Substitutions in a minibinder directed against the acetylase RimI

The target is ribosomal protein S18 acetylase RimI from Pseudomonadota: MSTVEALTFPLLRAAWLPAEGKDLPPGLSWRDARNEDLPFFRRLYADVRATELAAIPWPDAVRQAFLDSQFTLQHQHYTTRYQPADYLVIEDAGSPIGRLYLYRNAVEANVIDIALLDAVRGRGHGSSLLRLVQRTALRDGLQSVMLHVEQRNAGARRLYERMGFTVEEDIGSHLRMRWLIAAAELS

The starting design is a minibinder of 66 residues: MDDDFDFDFDFDGLTEEEQQELRDYYKTLYRKAKSLSEKYGGLSEEKYKPIVNRFTYEYLQTFKNR

Predicted complex (target, then binder):
């Protein structure tokens, strides 16, 4: 069933971030996601979930089918509830390594999803991408940047706290965190 | 039996329609995980329920951003 459904990205994009690559380390870049990127995003989703499902003794095909069905639901949900938005592939030297999904309104930016392959985590890529989002939000006069982080992901939470995010709400297995755009640190 | 699905998720700020959508998502996911665990490897509820909860909370966050 799930393999018959054709997933797509919306054609309309917010195009919020400035020209790609300018404020990122050499080799790190982003581009608009296309439908042909969906196989990579499925692999990325499975990679992100791998540790969580490692203890479940399902056959590989069954586990993959389960993850594919959940990816499909997430994709449909993200692309219908946030419009217009940006759906970005993150690349290192031209090779896809992650994704960054962004939505904004007049007052805030929402990092809907930020994910990198496990093999490339811990290299500063996540902070570089979030700094770009923070600078862009500041330039546009937004009031905040918002994201969610799993409570079990203490490393990401500590990184976000160092970057000035604070916990706004505990929603169970996740925390909503917000960076309030304050001028004090730069004034 | 419906209490087995733990409907005490944080519903603050959701419409009744959104709450029902979240409950339906949770029930569907929980039943799928349970069925697969019974068929392919007898994981206890202790092991698969936290996974289902995390997937459900990821889904919930998209409602609270509106």
């Amino acid at each position: 069933m799930s393999t018959v459904e054709a997933l797509t990205f919306p054609l309309l994009r917010a195009a919020w971030l400035p020209a790609e690559g300018k404020d990122l380390p050499p080799g790190l870049s982003w581009r608009d996601a296309r439908n042909e990127d969906l196989p990579f995003f499925r692999r990325l989703y499975a990679d992100v979930r791998a540790t969580e499902l490692a203890a479940i003794p399902w056959p590989d095909a069954v586990r993959q089918a389960f993850l594919d069905s959940q990816f499909t639901l997430q994709h449909q949900h993200y692309t219908t509830r946030y419009q217009p938005a940006d759906y970005l592939v993150i690349e290192d030297a031209g090779s896809p390594i992650g994704r960054l999904y962004l939505y904004r309104n007049a007052v805030e930016a929402n990092v809907i999803d930020i994910a990198l392959l496990d093999a490339v985590r811990g290299r500063g890529h996540g902070s570089s991408l979030l700094r770009l989002v923070q600078r862009t939000a500041l330039r546009d006069g937004l009031q905040s940047v918002m994201l969610h982080v799993e409570q079990r992901n203490a490393g990401a939470r500590r990184l976000y706290e160092r970057m000035g995010f604070t916990v706004e709400e505990d929603i169970g297995s996740h925390l909503r965190m917000r960076w309030l755009i304050a001028a004090a640190e730069l004034s | 039996m419906d209490d087995d699905f733990d409907f005490d998720f944080d519903f603050d700020g959701l419409t009744e329609e959104e709450q029902q959508e979240l409950r339906d998502y949770y029930k569907t996911l929980y039943r799928k995980a349970k069925s697969l665990s019974e068929k392919y490897g007898g994981l206890s509820e202790e092991k698969y329920k936290p996974i289902v909860n995390r997937f459900t909370y990821e889904y919930l966050q998209t409602f609270k951003n509106r």

The site on the target has a hydrophobic patch formed by Leu53, Ile56, Pro57, Trp58, Pro59, Val62 and Phe66. Nearby lies a polar stretch that includes Arg49, Glu52, Gln70 and Gln74, followed by His77, Tyr78, Arg81 and Tyr82. A further surface, made of strands and loops, presents His148, Glu150, Arg152, Ile171 and His174. The binder meets the site mainly with two helices. Its first helix lies against Trp58, Val62, Phe66 and Gln70, while its second runs from Ile56 past Arg49 toward His77 and Ile171.

All structures and binding effects described here are computed predictions, not experimental measurements. Each mutant is compared with the parent, meaning the best design up to that point, and substitutions always refer to binder residues.

1. The first mutant is E21Q/L36V, with both substitutions in the first helix. Glu21 forms a salt bridge with the target's Arg81, and Leu36 rests against its Trp58 and Val62. The pair is predicted to diminish binding greatly, and the starting design remains the parent. No reliable binding mode emerges. Glutamine lacks the charge for a salt bridge and valine has less reach than leucine, so either could be responsible.

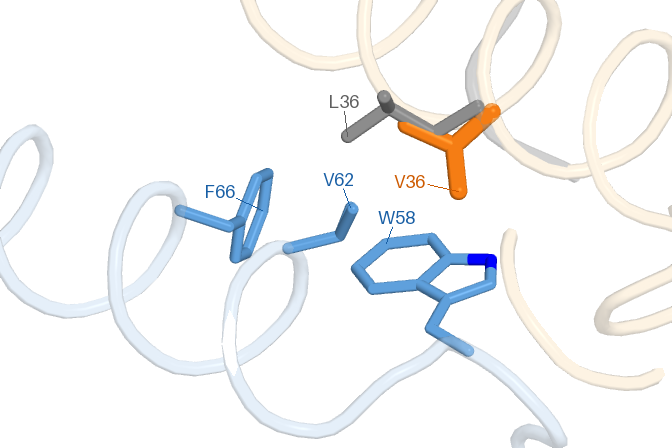
L36V near target Trp58, Val62 and Phe66, with the mutant laid onto the parent's pose; the old side chain is gray, the new one orange and the target's residues blue. Dashes in these pictures mark polar contacts in a single prediction; only those that persist from model to model count as bonds in the text.

2. In D10H/E21S, Glu21 is replaced along with Asp10, a loop residue that sits near the like charge of the target's Glu169. This mutant is predicted to diminish binding and is set aside. Its position on the target is uncertain. Loss of the salt bridge to Arg81 is common to both mutants so far and may matter, but neither tests it alone.

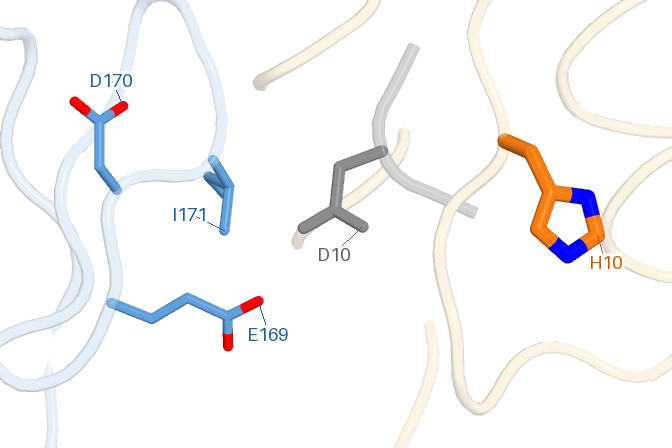
D10H near target Glu169, Asp170 and Ile171, with the mutant laid onto the parent's pose.

3. F55Y adds a hydroxyl group to a ring in the second helix that lies against the target's Arg49, Phe66 and Gln70. The addition is predicted to diminish binding, so the parent stands. The mutant cannot be placed with confidence. One possibility is that this spot has no room for a side chain longer than phenylalanine.

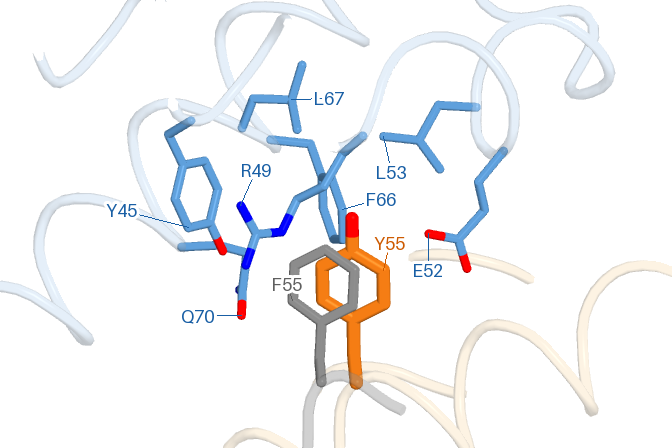
F55Y among target residues including Arg49, Phe66 and Gln70.

4. Gln61, later in the second helix, touches the target's His148, and Q61V exchanges it for a short, branched hydrocarbon. The substitution is predicted to boost binding, and this mutant becomes the parent. Val61 keeps the contact with His148 and adds Ile171 and His174. The binder's Leu60 and Lys64 now also touch Ile171, and the backbone of its Thr62 hydrogen-bonds to Tyr82, although its Tyr40 loses contact with Trp58. A compact nonpolar group probably lets this end of the helix settle more closely on the target's strands.

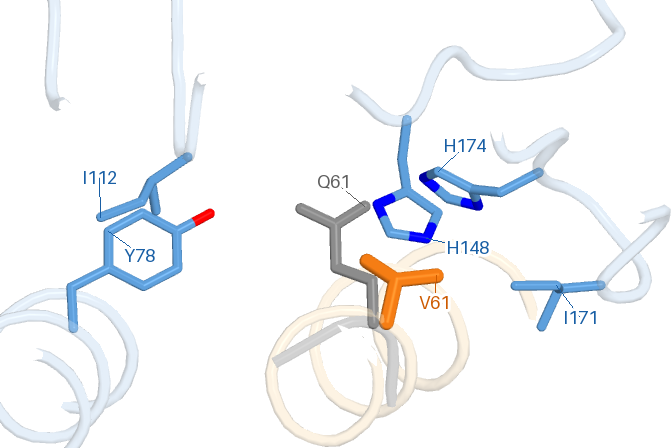
Q61V with target Tyr78, Ile112, His148, Ile171 and His174.

5. Y40F removes the hydroxyl from Tyr40, which sits at the end of the first helix against the target's Pro59 and Val62. Predicted binding is essentially unchanged, and the parent is kept. Phe40 touches the same two residues, suggesting that the ring makes the contact and the hydroxyl contributes little.

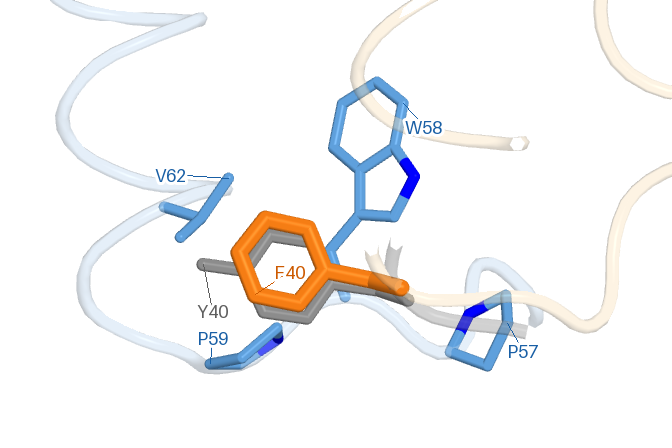
Y40F with target Pro57, Trp58, Pro59 and Val62.

6. A33K/L36Y enlarges two neighbors on one face of the first helix. Ala33 only grazes the target's Trp58, whereas Leu36 is in contact with Trp58, Val62 and Phe66. Together the substitutions are predicted to diminish binding sharply, and neither is retained. No dependable complex is obtained. A charge beside the hydrophobic patch and a bulky ring within it are both plausible liabilities, but their effects cannot be separated.

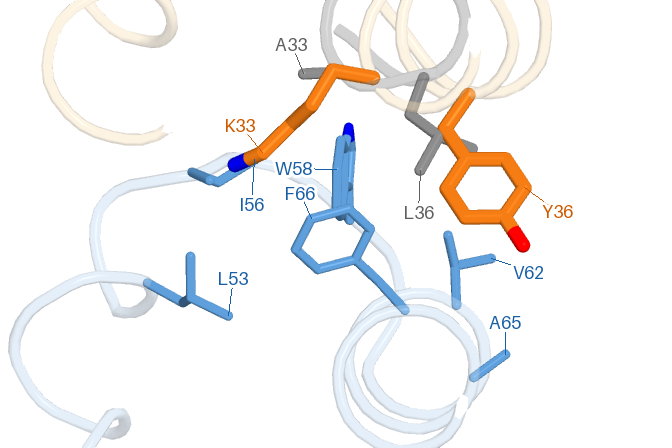
L36Y and A33K with target residues including Trp58, Val62 and Phe66.

7. F55D puts a small acidic side chain in place of the ring that lies against the target's Arg49, Phe66 and Gln70. The change is predicted to boost binding, giving a new parent that carries Q61V/F55D. Asp55 forms a salt bridge with Arg49 and a hydrogen bond with Gln70. Its neighbors adjust: the binder's Ile51 now reaches Phe66, and its Arg54 gives up a salt bridge to Glu52 and lies against the like-charged Arg49. The binder's Glu58 loses both its salt bridge to Arg49 and its unfavorable proximity to Asp113. Taken with F55Y, this suggests that polarity alone is not enough, and that the position suits a short side chain with a charge complementary to Arg49.

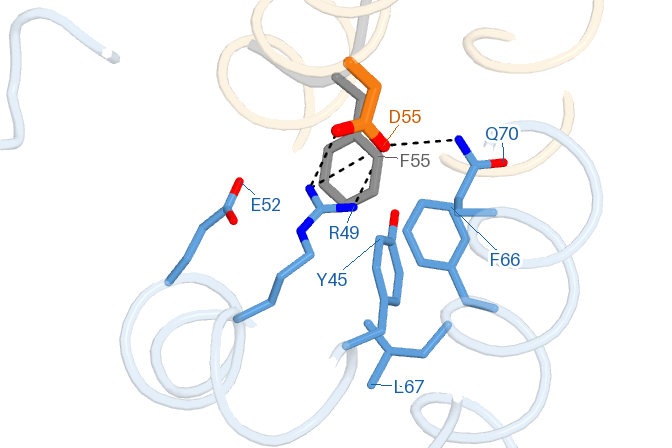
F55D among target residues including Arg49, Phe66 and Gln70.

8. Thr62, near the end of the second helix, nestles against the target's Tyr78, Arg81 and Tyr82. T62S keeps its hydroxyl and removes its methyl group. This is predicted to diminish binding, and threonine stays. Ser62 touches and hydrogen-bonds to His77 instead of the former three partners. Elsewhere, the binder's Asn65 gains a hydrogen bond to His148, and its Arg54 loses contact with Arg49. The new hydrogen bonds apparently do not make up for the packing that threonine provides.

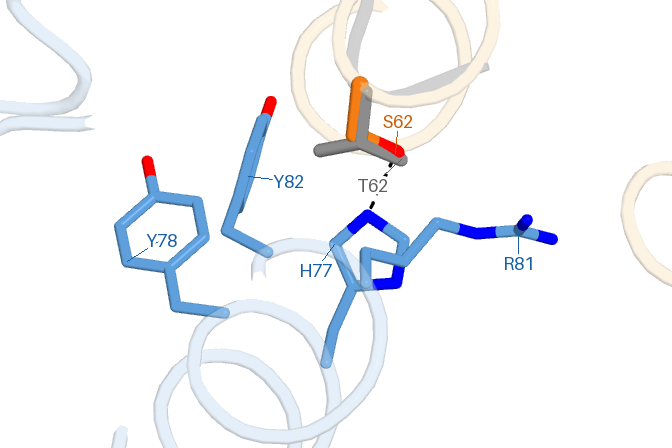
T62S with target His77, Tyr78, Arg81 and Tyr82.

9. Y59R replaces a second-helix ring that lies on the target's His77 with a flexible, positively charged chain. The mutant is predicted to diminish binding severely and is discarded. Without a trustworthy structure, the cause is unclear. Arginine may be a poor substitute for the ring against histidine, or tyrosine may help to support the binder's own fold.

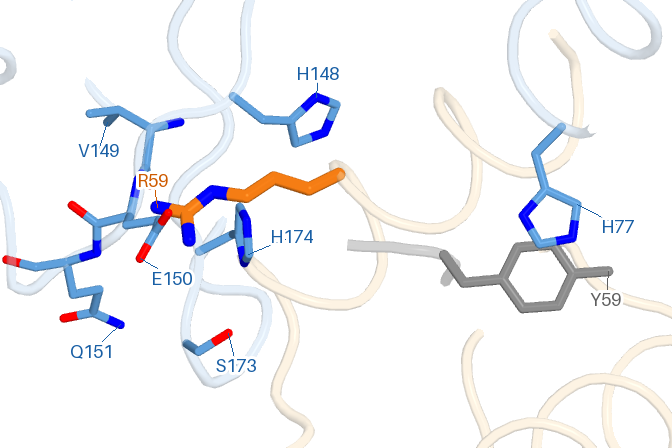
Y59R with target residues including His77, His148 and Glu150, the mutant laid onto the parent's pose.

10. A33L/E58Y alters both helices. Ala33 makes only marginal contact with the target's Trp58, and Glu58 hydrogen-bonds to its Gln74. The combination is predicted to diminish binding, leaving the parent in place. Yet both new residues find partners: Leu33 meets Trp58 and Phe66, while Tyr58 hydrogen-bonds to Gln74, Tyr78 and Asp113 and touches His174. The binder's Arg54 also regains its salt bridge to Glu52. Against this, its Asp55 ends up near that same acidic residue, its Leu43 loses Pro57, and its Ile51 loses Leu53 and Ile56. The larger side chains may shift the binder away from part of the hydrophobic patch, though neither can be blamed individually.

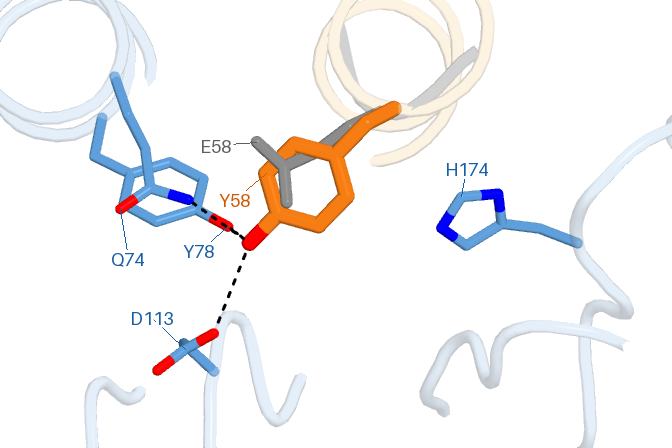
E58Y with target Gln74, Tyr78, Asp113 and His174.

11. L60V shortens a second-helix residue that just brushes the target's Ile171. It is predicted to diminish binding markedly and is not carried forward. No convincing pose is found, and so light a contact does not explain the loss. Valine is less favorable in helices than leucine, but since it serves well at position 61, an effect on local packing within the binder seems at least as plausible.

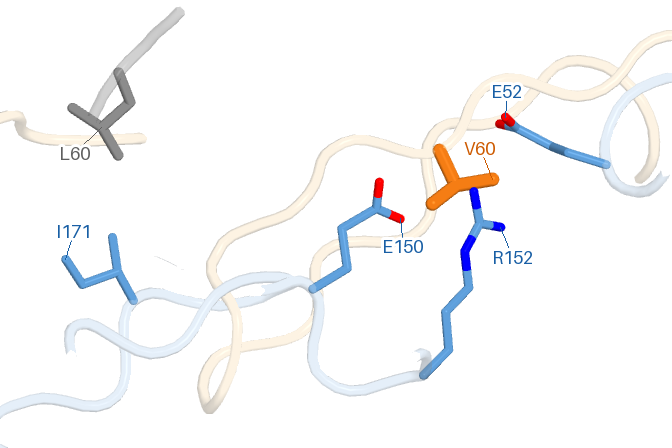
L60V with target Glu52, Glu150, Arg152 and Ile171, the mutant laid onto the parent's pose.

12. Leu29, in the middle of the first helix, contacts the target's Phe66 and Gln70, and L29Y installs an aromatic ring there. The ring is predicted to diminish binding greatly, so leucine is retained. Tyr29 touches the same two residues, and the binder's Glu58 gains a hydrogen bond to Tyr78. However, the binder's Tyr25 loses its hydrogen bond to Gln70, and its Arg54 no longer rests on Arg49. Crowding around Gln70 is a reasonable inference, although these modest changes only partly account for the size of the effect.

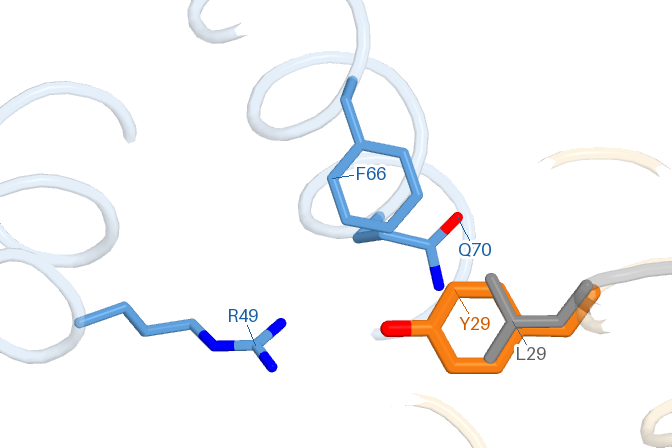
L29Y with target Arg49, Phe66 and Gln70.

13. D12S/K64R changes loop residues toward either end of the binder. Asp12 has no persistent contact with the target, while Lys64 forms a salt bridge with its Glu169 and touches its Ile171. This pair is predicted to boost binding, and both substitutions pass into the new parent. Neither Ser12 nor Arg64 holds a lasting contact, so the interface does not explain the gain. Which substitution is responsible remains unknown.

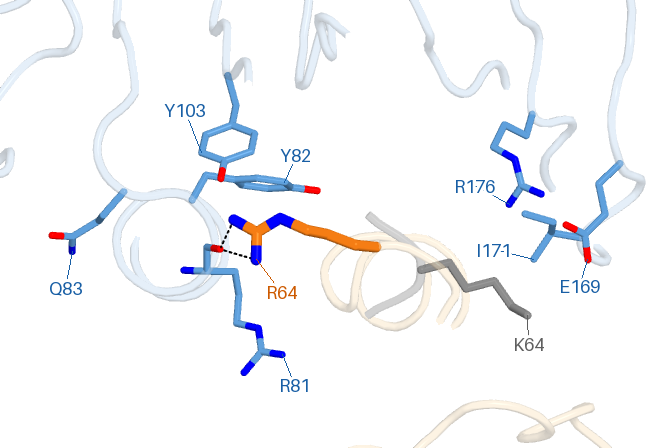
K64R with target residues including Arg81, Glu169, Ile171 and Arg176.

14. R54K exchanges one positive side chain for another in the second helix. Arg54 forms a salt bridge with the target's Glu150 and lies against its Arg49, close to the like charges of both Arg49 and Arg152. Lysine is predicted to diminish binding steeply, and the parent is unchanged. The mutant has no well-defined placement. Charge alone is evidently insufficient; arginine's flat guanidinium group can both stack on another arginine and offer several hydrogen bonds to a carboxylate, which may be what is needed here.

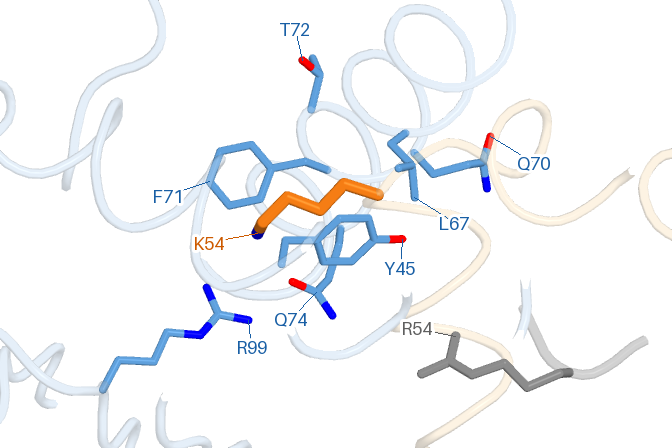
R54K with target residues including Tyr45, Gln70 and Gln74, the mutant laid onto the parent's pose.

15. K47L/R54K combines the same exchange at Arg54, the partner of the target's Glu150 and Arg49, with a replacement of Lys47, which lightly touches its Ile56. This mutant too is predicted to diminish binding strongly and is dropped. The binder adopts a different pose, in which Leu47 touches Glu52 and makes a backbone hydrogen bond to Arg49, while Lys54 has no stable partner. K47L thus fails to compensate for R54K, and its effect alone is untested.

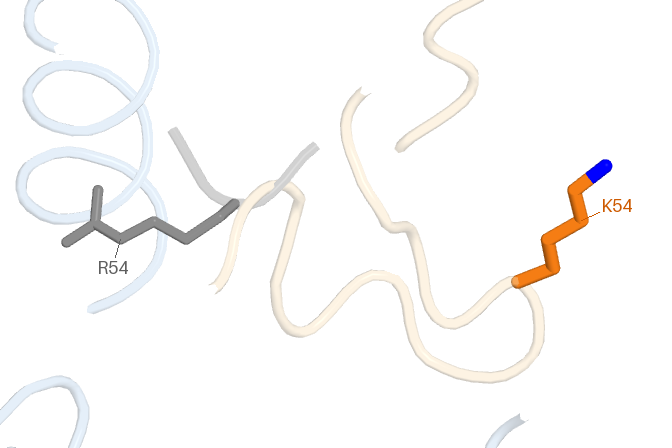
R54K with the parent laid onto the mutant's pose, where no target residue is close enough to be drawn.

16. L36A trims the leucine that rests on the target's Trp58 and Val62 to a methyl group. The truncation is predicted to diminish binding drastically, so Leu36 stays. No credible binding mode remains. This single substitution isolates the importance of a position previously changed only in pairs. The results with alanine, valine and tyrosine are all consistent with a patch that needs the size and shape of leucine.

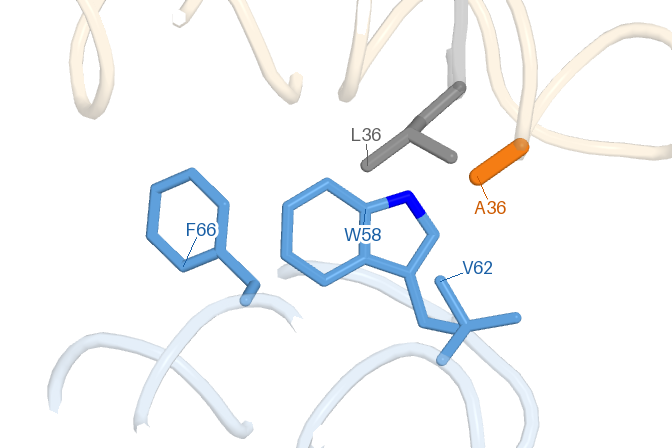
L36A with target Trp58, Val62 and Phe66.

17. F63L replaces the ring at the end of the second helix, which leans on the target's Arg81. The prediction shows no appreciable change in binding, and the parent is kept. Leu63 makes only glancing contact with Arg81, which suggests that this packing contributes little.

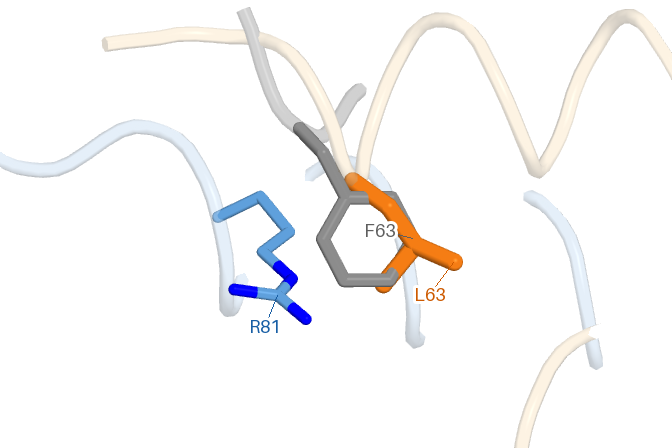
F63L with target Arg81.

The best design is mutant 13, which carries D12S/F55D/Q61V/K64R. It is predicted to bind far better than the starting design, and its interface is modelled with confidence.

Its sequence is: MDDDFDFDFDFSGLTEEEQQELRDYYKTLYRKAKSLSEKYGGLSEEKYKPIVNRDTYEYLVTFRNR

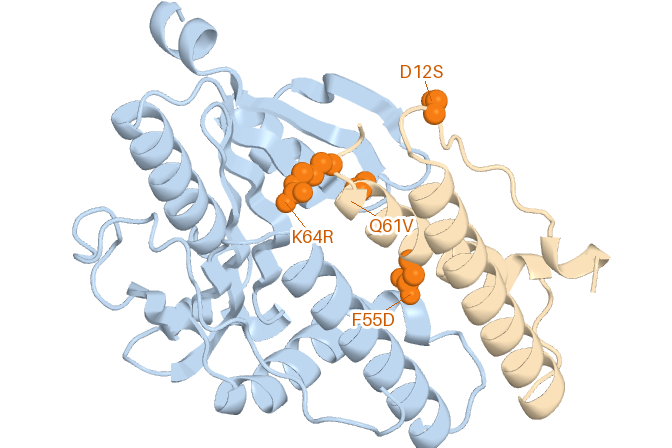
The final complex, with the target in pale blue, the binder in pale orange and side chains that differ from the start as orange spheres.

For this target, the predictions favor a binder that covers the hydrophobic patch with closely fitted aliphatic side chains. Leucine is preferred at binder position 36, against Trp58 and Val62, and at position 29, against Phe66 and Gln70. The binder's Leu43 and Ile51 extend this coverage, and either tyrosine or phenylalanine serves at position 40.

In the polar region, the predictions favor aspartate at binder position 55 to engage Arg49 and Gln70, and arginine at position 54 to pair with Glu150. The binder's Tyr25 and Glu58 supply hydrogen bonds to Gln70 and Gln74. Farther along, the preferred binder residues are Tyr59 against His77, Val61 against His148 and Ile171, and Thr62 against Tyr78, Arg81 and Tyr82. Position 63 accepts leucine as well as phenylalanine. Ser12 and Arg64 are favored as a pair, for reasons the contacts do not reveal.

The predictions argue against shrinking the binder's Leu36 or Thr62, placing tyrosine at 29 or 55, or placing arginine at 59. They also disfavor lysine at 54 and valine at 60, conservative as those exchanges appear. Enlarging the binder's Ala33 and removing the charge of its Glu21 call for caution, although both were tested only alongside other substitutions.